Interviewer: The target is a DUF86 domain-containing protein from Oscillatoriophycideae: MNQYLAELSEYGSITLEDYRTLRERQLAIERLIQLIVQTGIDINYQILKCLDIESPNNARDALFQIVELGILEEHLAVQLTESIKLRNLLVHLYKKIDPDIVHSSIANILRDYPRYQRSIVQYLDSLEAENG

The starting binder is a nanobody: QVQLVESGGGLVQSGDSLRLSCTASGRISSLDLMGWYRQAPGKRRELVADIIGYDGIEYADSVKGRFTISRDNTKDTVYLQMNSLKPEDTAVYYCNAFNLPLNRSYWGKGTQVTVSS

Designer: All structures and binding outcomes here are predicted from modeled complexes, not measured.

Interviewer: Numbering each chain sequentially, is the binder predicted to bind better with D50L, L100F and N103T?

Designer: No, far worse. In the starting template, CDR2's Asp50 forms salt bridges with target Arg115 and Arg118. In CDR3, Leu100 rests against target Pro114 and Gln117, and Asn103 hydrogen-bonds to Gln117. The variant has no reliable placement. Leucine cannot pair with arginine's charge, a plausible cost, though no substitution is isolated.

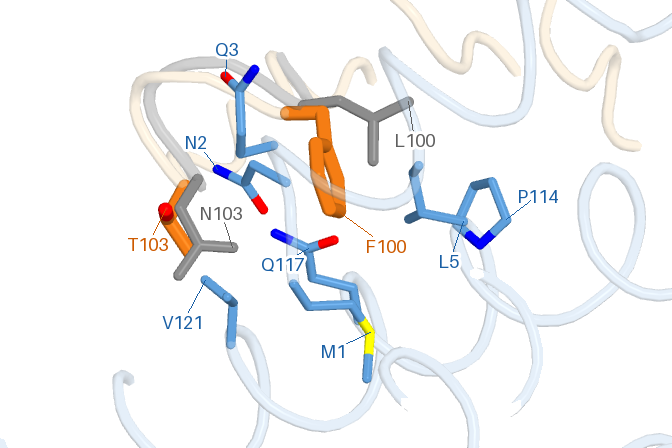
L100F and N103T overlaid on the template's pose, with old side chains gray, new ones orange, and target residues including Asn2, Pro114 and Gln117 blue. Dashes in these pictures mark polar contacts in a single prediction; the discussion ignores those that don't recur across predictions.

Interviewer: How should the E58Q, N96R, F98P and L100K variant rank in predicted binding?

Designer: Far below the template, with its position unresolved. CDR2's Glu58 gives up the charge that pairs with target Arg111, and CDR3's Phe98 loses the ring lying against target Gln117, Arg118 and Val121. Arg96 and Lys100 also add positive charge near an arginine-rich surface, which may repel them.

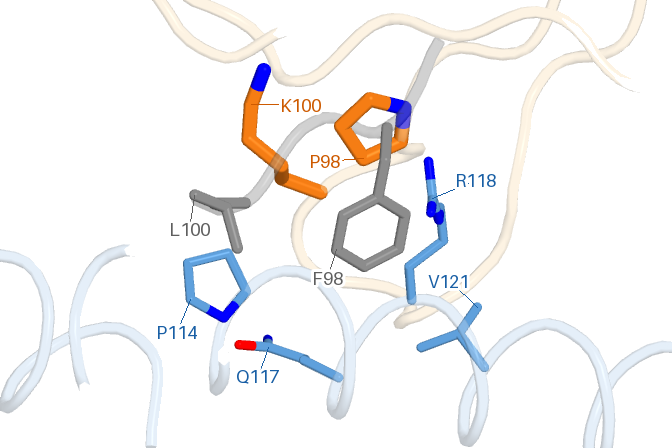
L100K and F98P overlaid on the template's pose beside target Pro114, Gln117, Arg118 and Val121.

Interviewer: What's the predicted outcome of L33T, N96D and L100I?

Designer: A large reduction, and no dependable pose. CDR1's Leu33 lies against target Arg115 and Arg118, while Asn96 only grazes Arg118 and Gln122. Threonine offers less nonpolar surface, and isoleucine reshapes position 100. Either might matter, and the added negative charge does not rescue the combination.

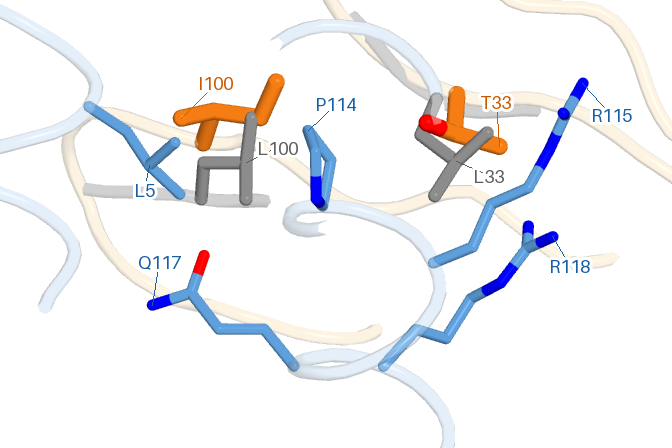
L100I and L33T near target Leu5, Pro114, Arg115 and Arg118.

Interviewer: True or false: D50Q, E58Q and N103T strengthen predicted binding.

Designer: False; it gets much weaker, and the binder's placement is uncertain. Glutamine can hydrogen-bond but cannot replace the salt bridges from Asp50 and Glu58 to the target's arginines. That suggests charge matters, although Asn103, the partner of target Gln117, changes too.

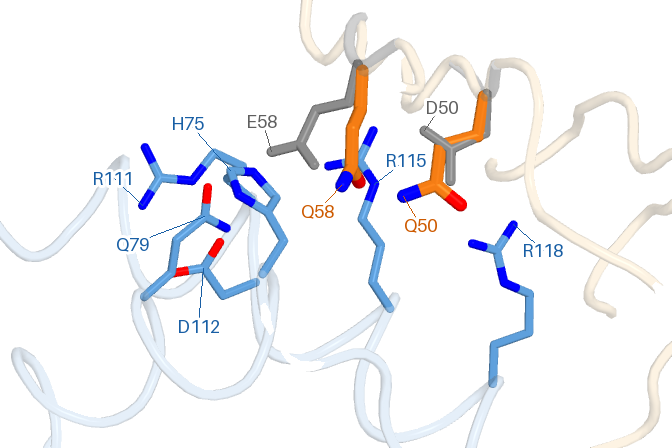
E58Q and D50Q overlaid on the template's pose near target Arg111, Arg115 and Arg118.

Interviewer: Is binding predicted to be better with I51R, F98L, L102F and S105G?

Designer: No, far worse, with no settled arrangement. Binder Ile51, Leu102 and Ser105 sit at the fringe of the interface. Phe98 has the substantial contacts, and leucine may cover target Arg118 and Val121 less well. The other substitutions could also disturb the loops.

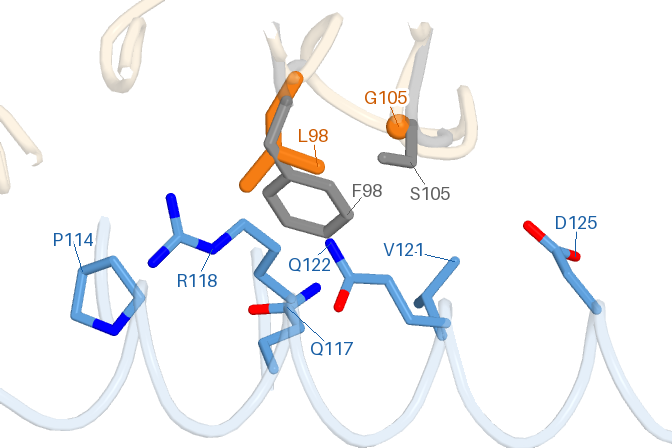
F98L and S105G overlaid on the template's pose near target Arg118, Val121 and Gln122.

Interviewer: Where do the predictions rank L33I with N103Q?

Designer: Above the template, so both carry forward. Ile33 keeps leucine's contacts with target Arg115 and Arg118 and adds Pro114, whose ring suits a nonpolar neighbor. Gln103 trades the hydrogen bond to target Gln117 for contact with Asn2, and binder Asp50 now nestles against Arg118. Closer packing may explain the gain, but the pair shares the credit.

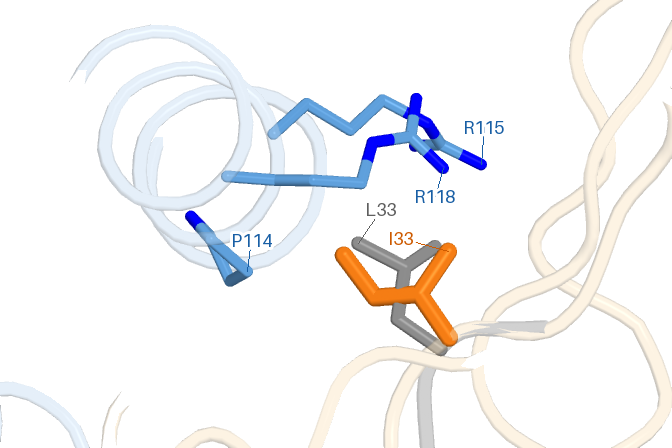
L33I beside target Pro114, Arg115 and Arg118.

Interviewer: What's the expected outcome of L31I, G56N, P101S and S105N?

Designer: An improvement, and this becomes the template. CDR1's Ile31 reaches target Ala6, where leucine had no steady contact. CDR2's Asn56 keeps glycine's backbone hydrogen bond to target Arg115 and adds bonds to that arginine and Leu110's backbone. Ser101 preserves a backbone bond to target Asn2, and Asn105 turns a glancing contact with Gln122 into a hydrogen bond. The new amides plausibly help, despite Glu58 losing a bond to target His75.

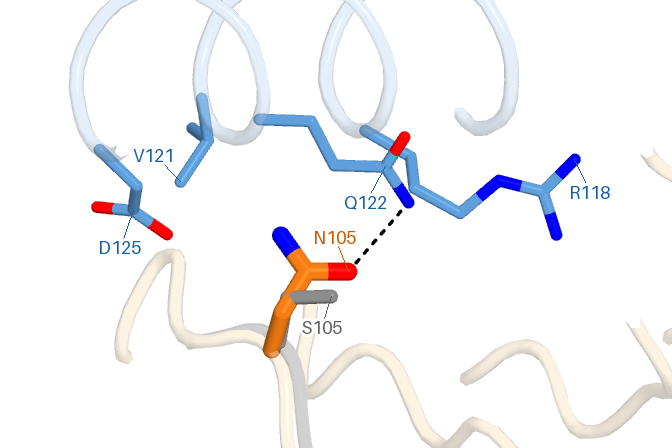
S105N near target Arg118, Val121, Gln122 and Asp125.

Interviewer: True or false: I52D, F98S and L100N strengthen modeled binding.

Designer: False; it gets weaker. CDR2's Asp52 exchanges isoleucine's contact with target Pro114 for a salt bridge to Arg115, while Asn56 loses its added hydrogen bonds. Ser98 touches Arg118 but no longer Gln117 or Val121. Asn100 hydrogen-bonds to Gln117 but abandons leucine's packing against target Asn2, Leu5 and Pro114. The lost nonpolar coverage may outweigh the polar gains.

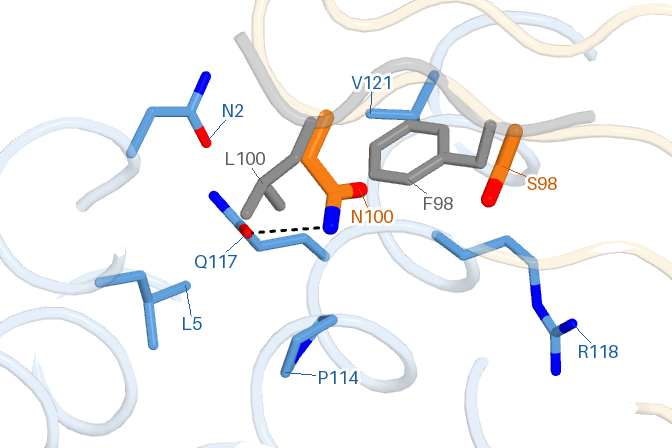
L100N and F98S among target Leu5, Pro114, Gln117, Arg118 and Val121.

Interviewer: Is the binder expected to bind better with I52V, N56Y and N105Y?

Designer: No, far worse. Val52 retains isoleucine's contacts. Tyr56 leans on target Ala107, Leu110 and Arg111, and Tyr105 on Gln122, but both forfeit the asparagines' side-chain hydrogen bonds. Framework Tyr37 also loses its bonds to target Arg118 and Gln122. Bulk seems a poor replacement for this polar network.

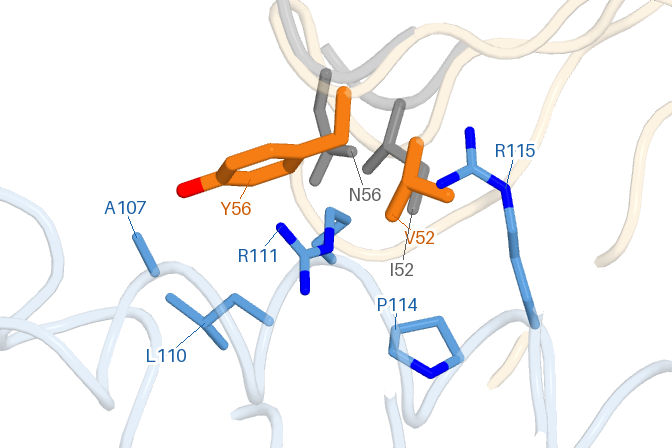
N56Y and I52V near target Ala107, Leu110, Arg111 and Arg115.

Interviewer: How should I31R, I33D, I52W and Q103H rank in predicted binding?

Designer: Far below the template, with no trustworthy pose. Charges replace the isoleucines touching target Ala6 and Pro114, tryptophan may crowd the space by Pro114 and Arg115, and histidine replaces a glutamine now resting on target Gln117. Their effects cannot be separated.

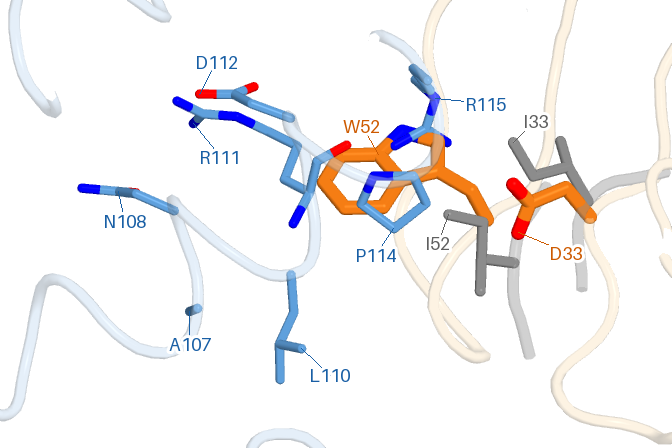
I52W and I33D overlaid on the template's pose near target Arg111, Pro114 and Arg115.

Interviewer: What's the computed outcome of N56Y with S101T?

Designer: A reduction. Thr101 keeps the backbone bond to target Asn2. Tyr56 touches Arg111 and keeps its own backbone bond to Arg115, but again loses asparagine's additional bonds to Leu110 and Arg115. That points toward position 56, without clearing threonine.

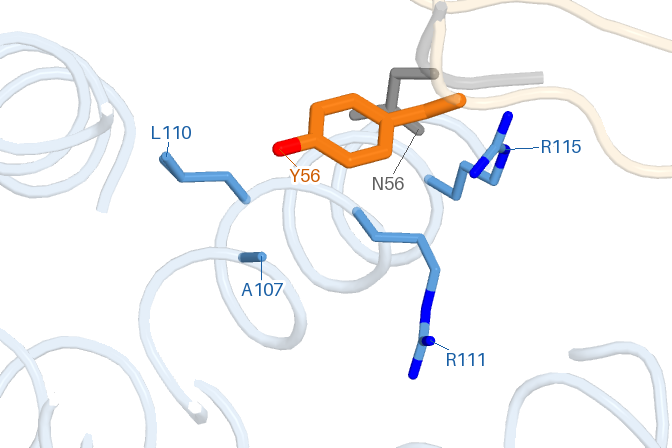
N56Y beside target Ala107, Leu110, Arg111 and Arg115.

Interviewer: True or false: I52F, N56D, F98L and L100M strengthen predicted binding.

Designer: False; it gets much weaker, and the complex is poorly defined. Aspartate cannot donate asparagine's hydrogen bond to the backbone of target Leu110. The other substitutions stay hydrophobic but change shape around target Pro114 and Val121, so nonpolar character alone may be insufficient.

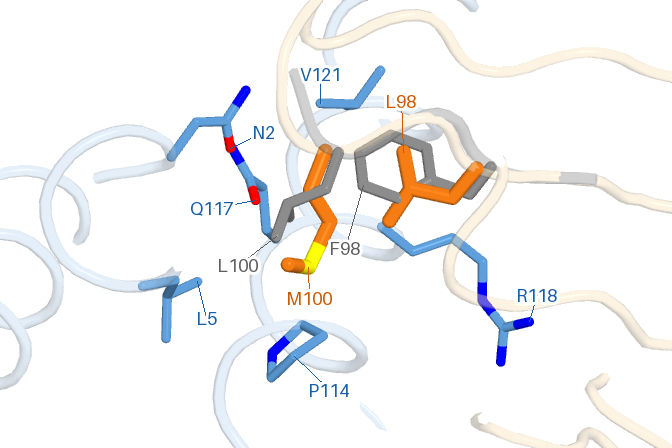
L100M and F98L near target Leu5, Pro114, Gln117 and Val121.

Interviewer: Do the predictions show better binding with I52D, Y54N and N99S?

Designer: Yes, better, and all three enter the template. Asp52 again leaves target Pro114 and forms a salt bridge with Arg115, this time with Phe98 and Leu100 intact. Glu58 regains its bond to target His75, though Asn56 trades its added hydrogen bonds for contact with Arg111, and Ile33 leaves Arg118. The salt bridge is the likeliest benefit. Positions 54 and 99 make no steady target contact before or after, but could affect loop shape.

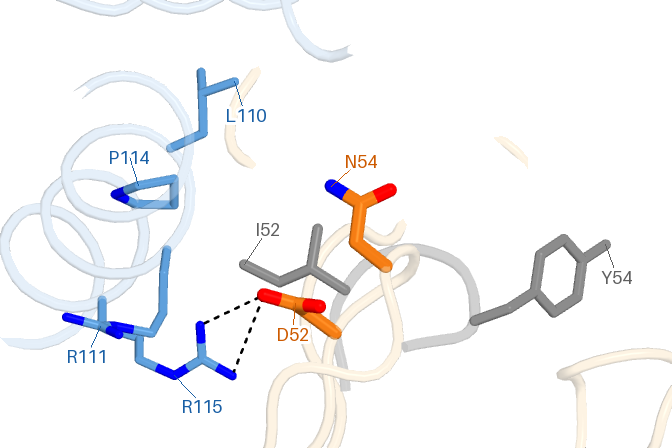
I52D and Y54N with target Leu110, Arg111, Pro114 and Arg115.

Interviewer: Where should I51T, D52S, F98M and R104I rank in modeled binding?

Designer: Far below the template, and the docking is uncertain. Binder Ile51 and Arg104 only brush the target. More plausibly, the cost comes from serine removing the new salt bridge to target Arg115, or methionine replacing the flat ring against Arg118 and Val121.

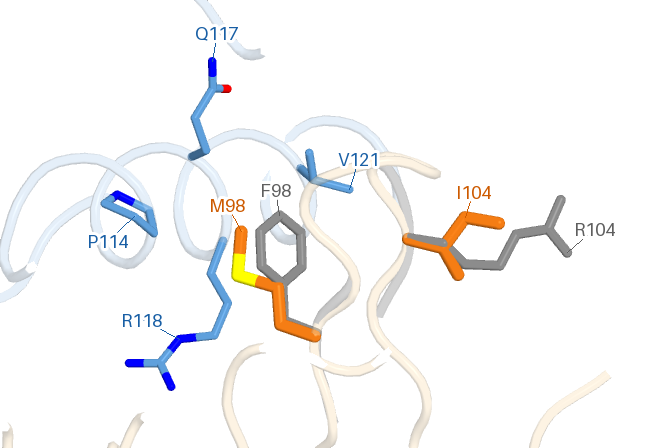
F98M and R104I overlaid on the template's pose near target Gln117, Arg118 and Val121.

Interviewer: What's the predicted outcome of D50E, F98S, L100R and Q103Y?

Designer: A large reduction, again without a clear placement. Glu50 keeps its charge, but Ser98 removes the ring, Arg100 brings charge toward target Leu5 and Pro114, and Tyr103 enlarges a residue now touching target Val121. Disrupted CDR3 packing is a reasonable suspicion.

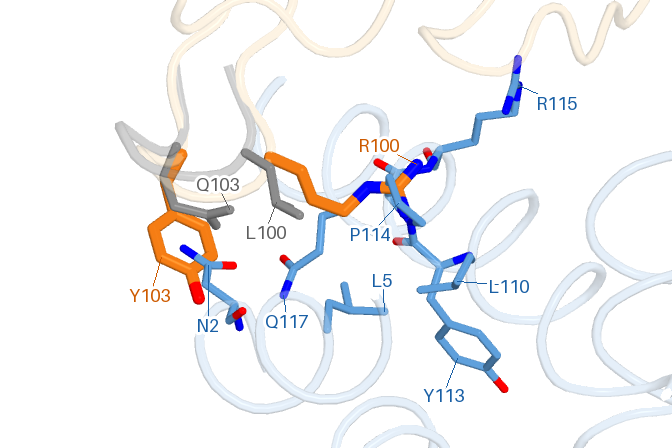
L100R and Q103Y overlaid on the template's pose near target Leu5, Pro114 and Gln117.

Interviewer: True or false: D50E with I57M strengthens computed binding.

Designer: False; it gets weaker. Glu50 retains the salt bridges to target Arg115 and Arg118 but loses aspartate's close fit against Arg118. Met57 drops isoleucine's faint contact with Arg115, and neighboring Glu58 no longer lies against it. Side-chain length may matter alongside charge, though Met57 could contribute.

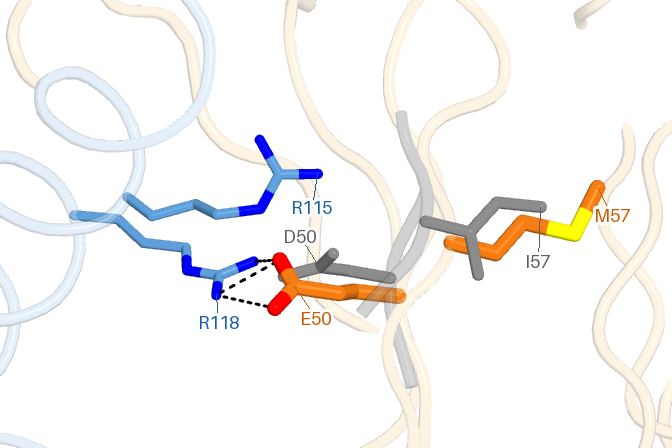
D50E and I57M beside target Arg115 and Arg118.

Interviewer: Is predicted binding better with I33Y and S101V?

Designer: No, far worse. Tyr33 still touches target Pro114 and Arg115, and Val101, like serine, only skims Asn2. However, binder Asp52 loses its contact and salt bridge with Arg115, and Asn56 leaves Arg111. The larger ring may be displacing CDR2.

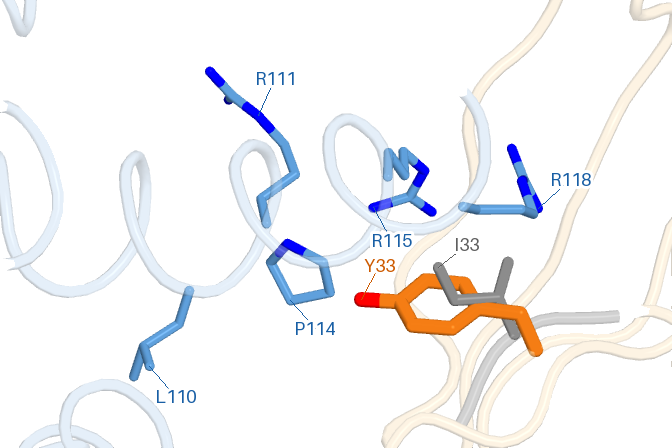
I33Y near target Arg111, Pro114, Arg115 and Arg118.

Interviewer: Which design comes out best overall?

Designer: The template carrying L31I, L33I, I52D, Y54N, G56N, N99S, P101S, N103Q and S105N. It has a confidently modeled interface and is predicted to bind far better than the start.

Its sequence is: QVQLVESGGGLVQSGDSLRLSCTASGRISSIDIMGWYRQAPGKRRELVADIDGNDNIEYADSVKGRFTISRDNTKDTVYLQMNSLKPEDTAVYYCNAFSLSLQRNYWGKGTQVTVSS

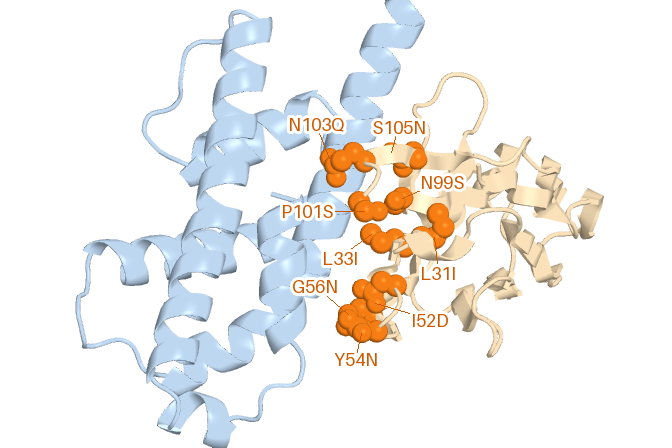
The final complex, with the target pale blue, the binder pale orange, and side chains that differ from the start as orange spheres.

Interviewer: What does this target want from a binder?

Designer: The predictions favor acidic side chains around its helical Arg115 and Arg118. Binder Asp50 pairs with both and Asp52 with Arg115, while Glu58 lies against Arg115 and hydrogen-bonds to target His75.

They also favor well-fitted nonpolar side chains: Ile33 against target Pro114 and Arg115, Phe98 across Gln117, Arg118 and Val121, and Leu100 against Leu5 and Pro114. Asparagine suits binder position 56, near target Arg111 and Arg115, and position 105, which joins framework Tyr37 in hydrogen-bonding to Arg118 and Gln122.

They disfavor neutralizing the acids, lengthening Asp50, adding positive charge near the arginines, replacing Phe98 or Leu100, and placing bulky aromatics at 33, 52 or 56. Since every trial combines substitutions, these preferences are inferences.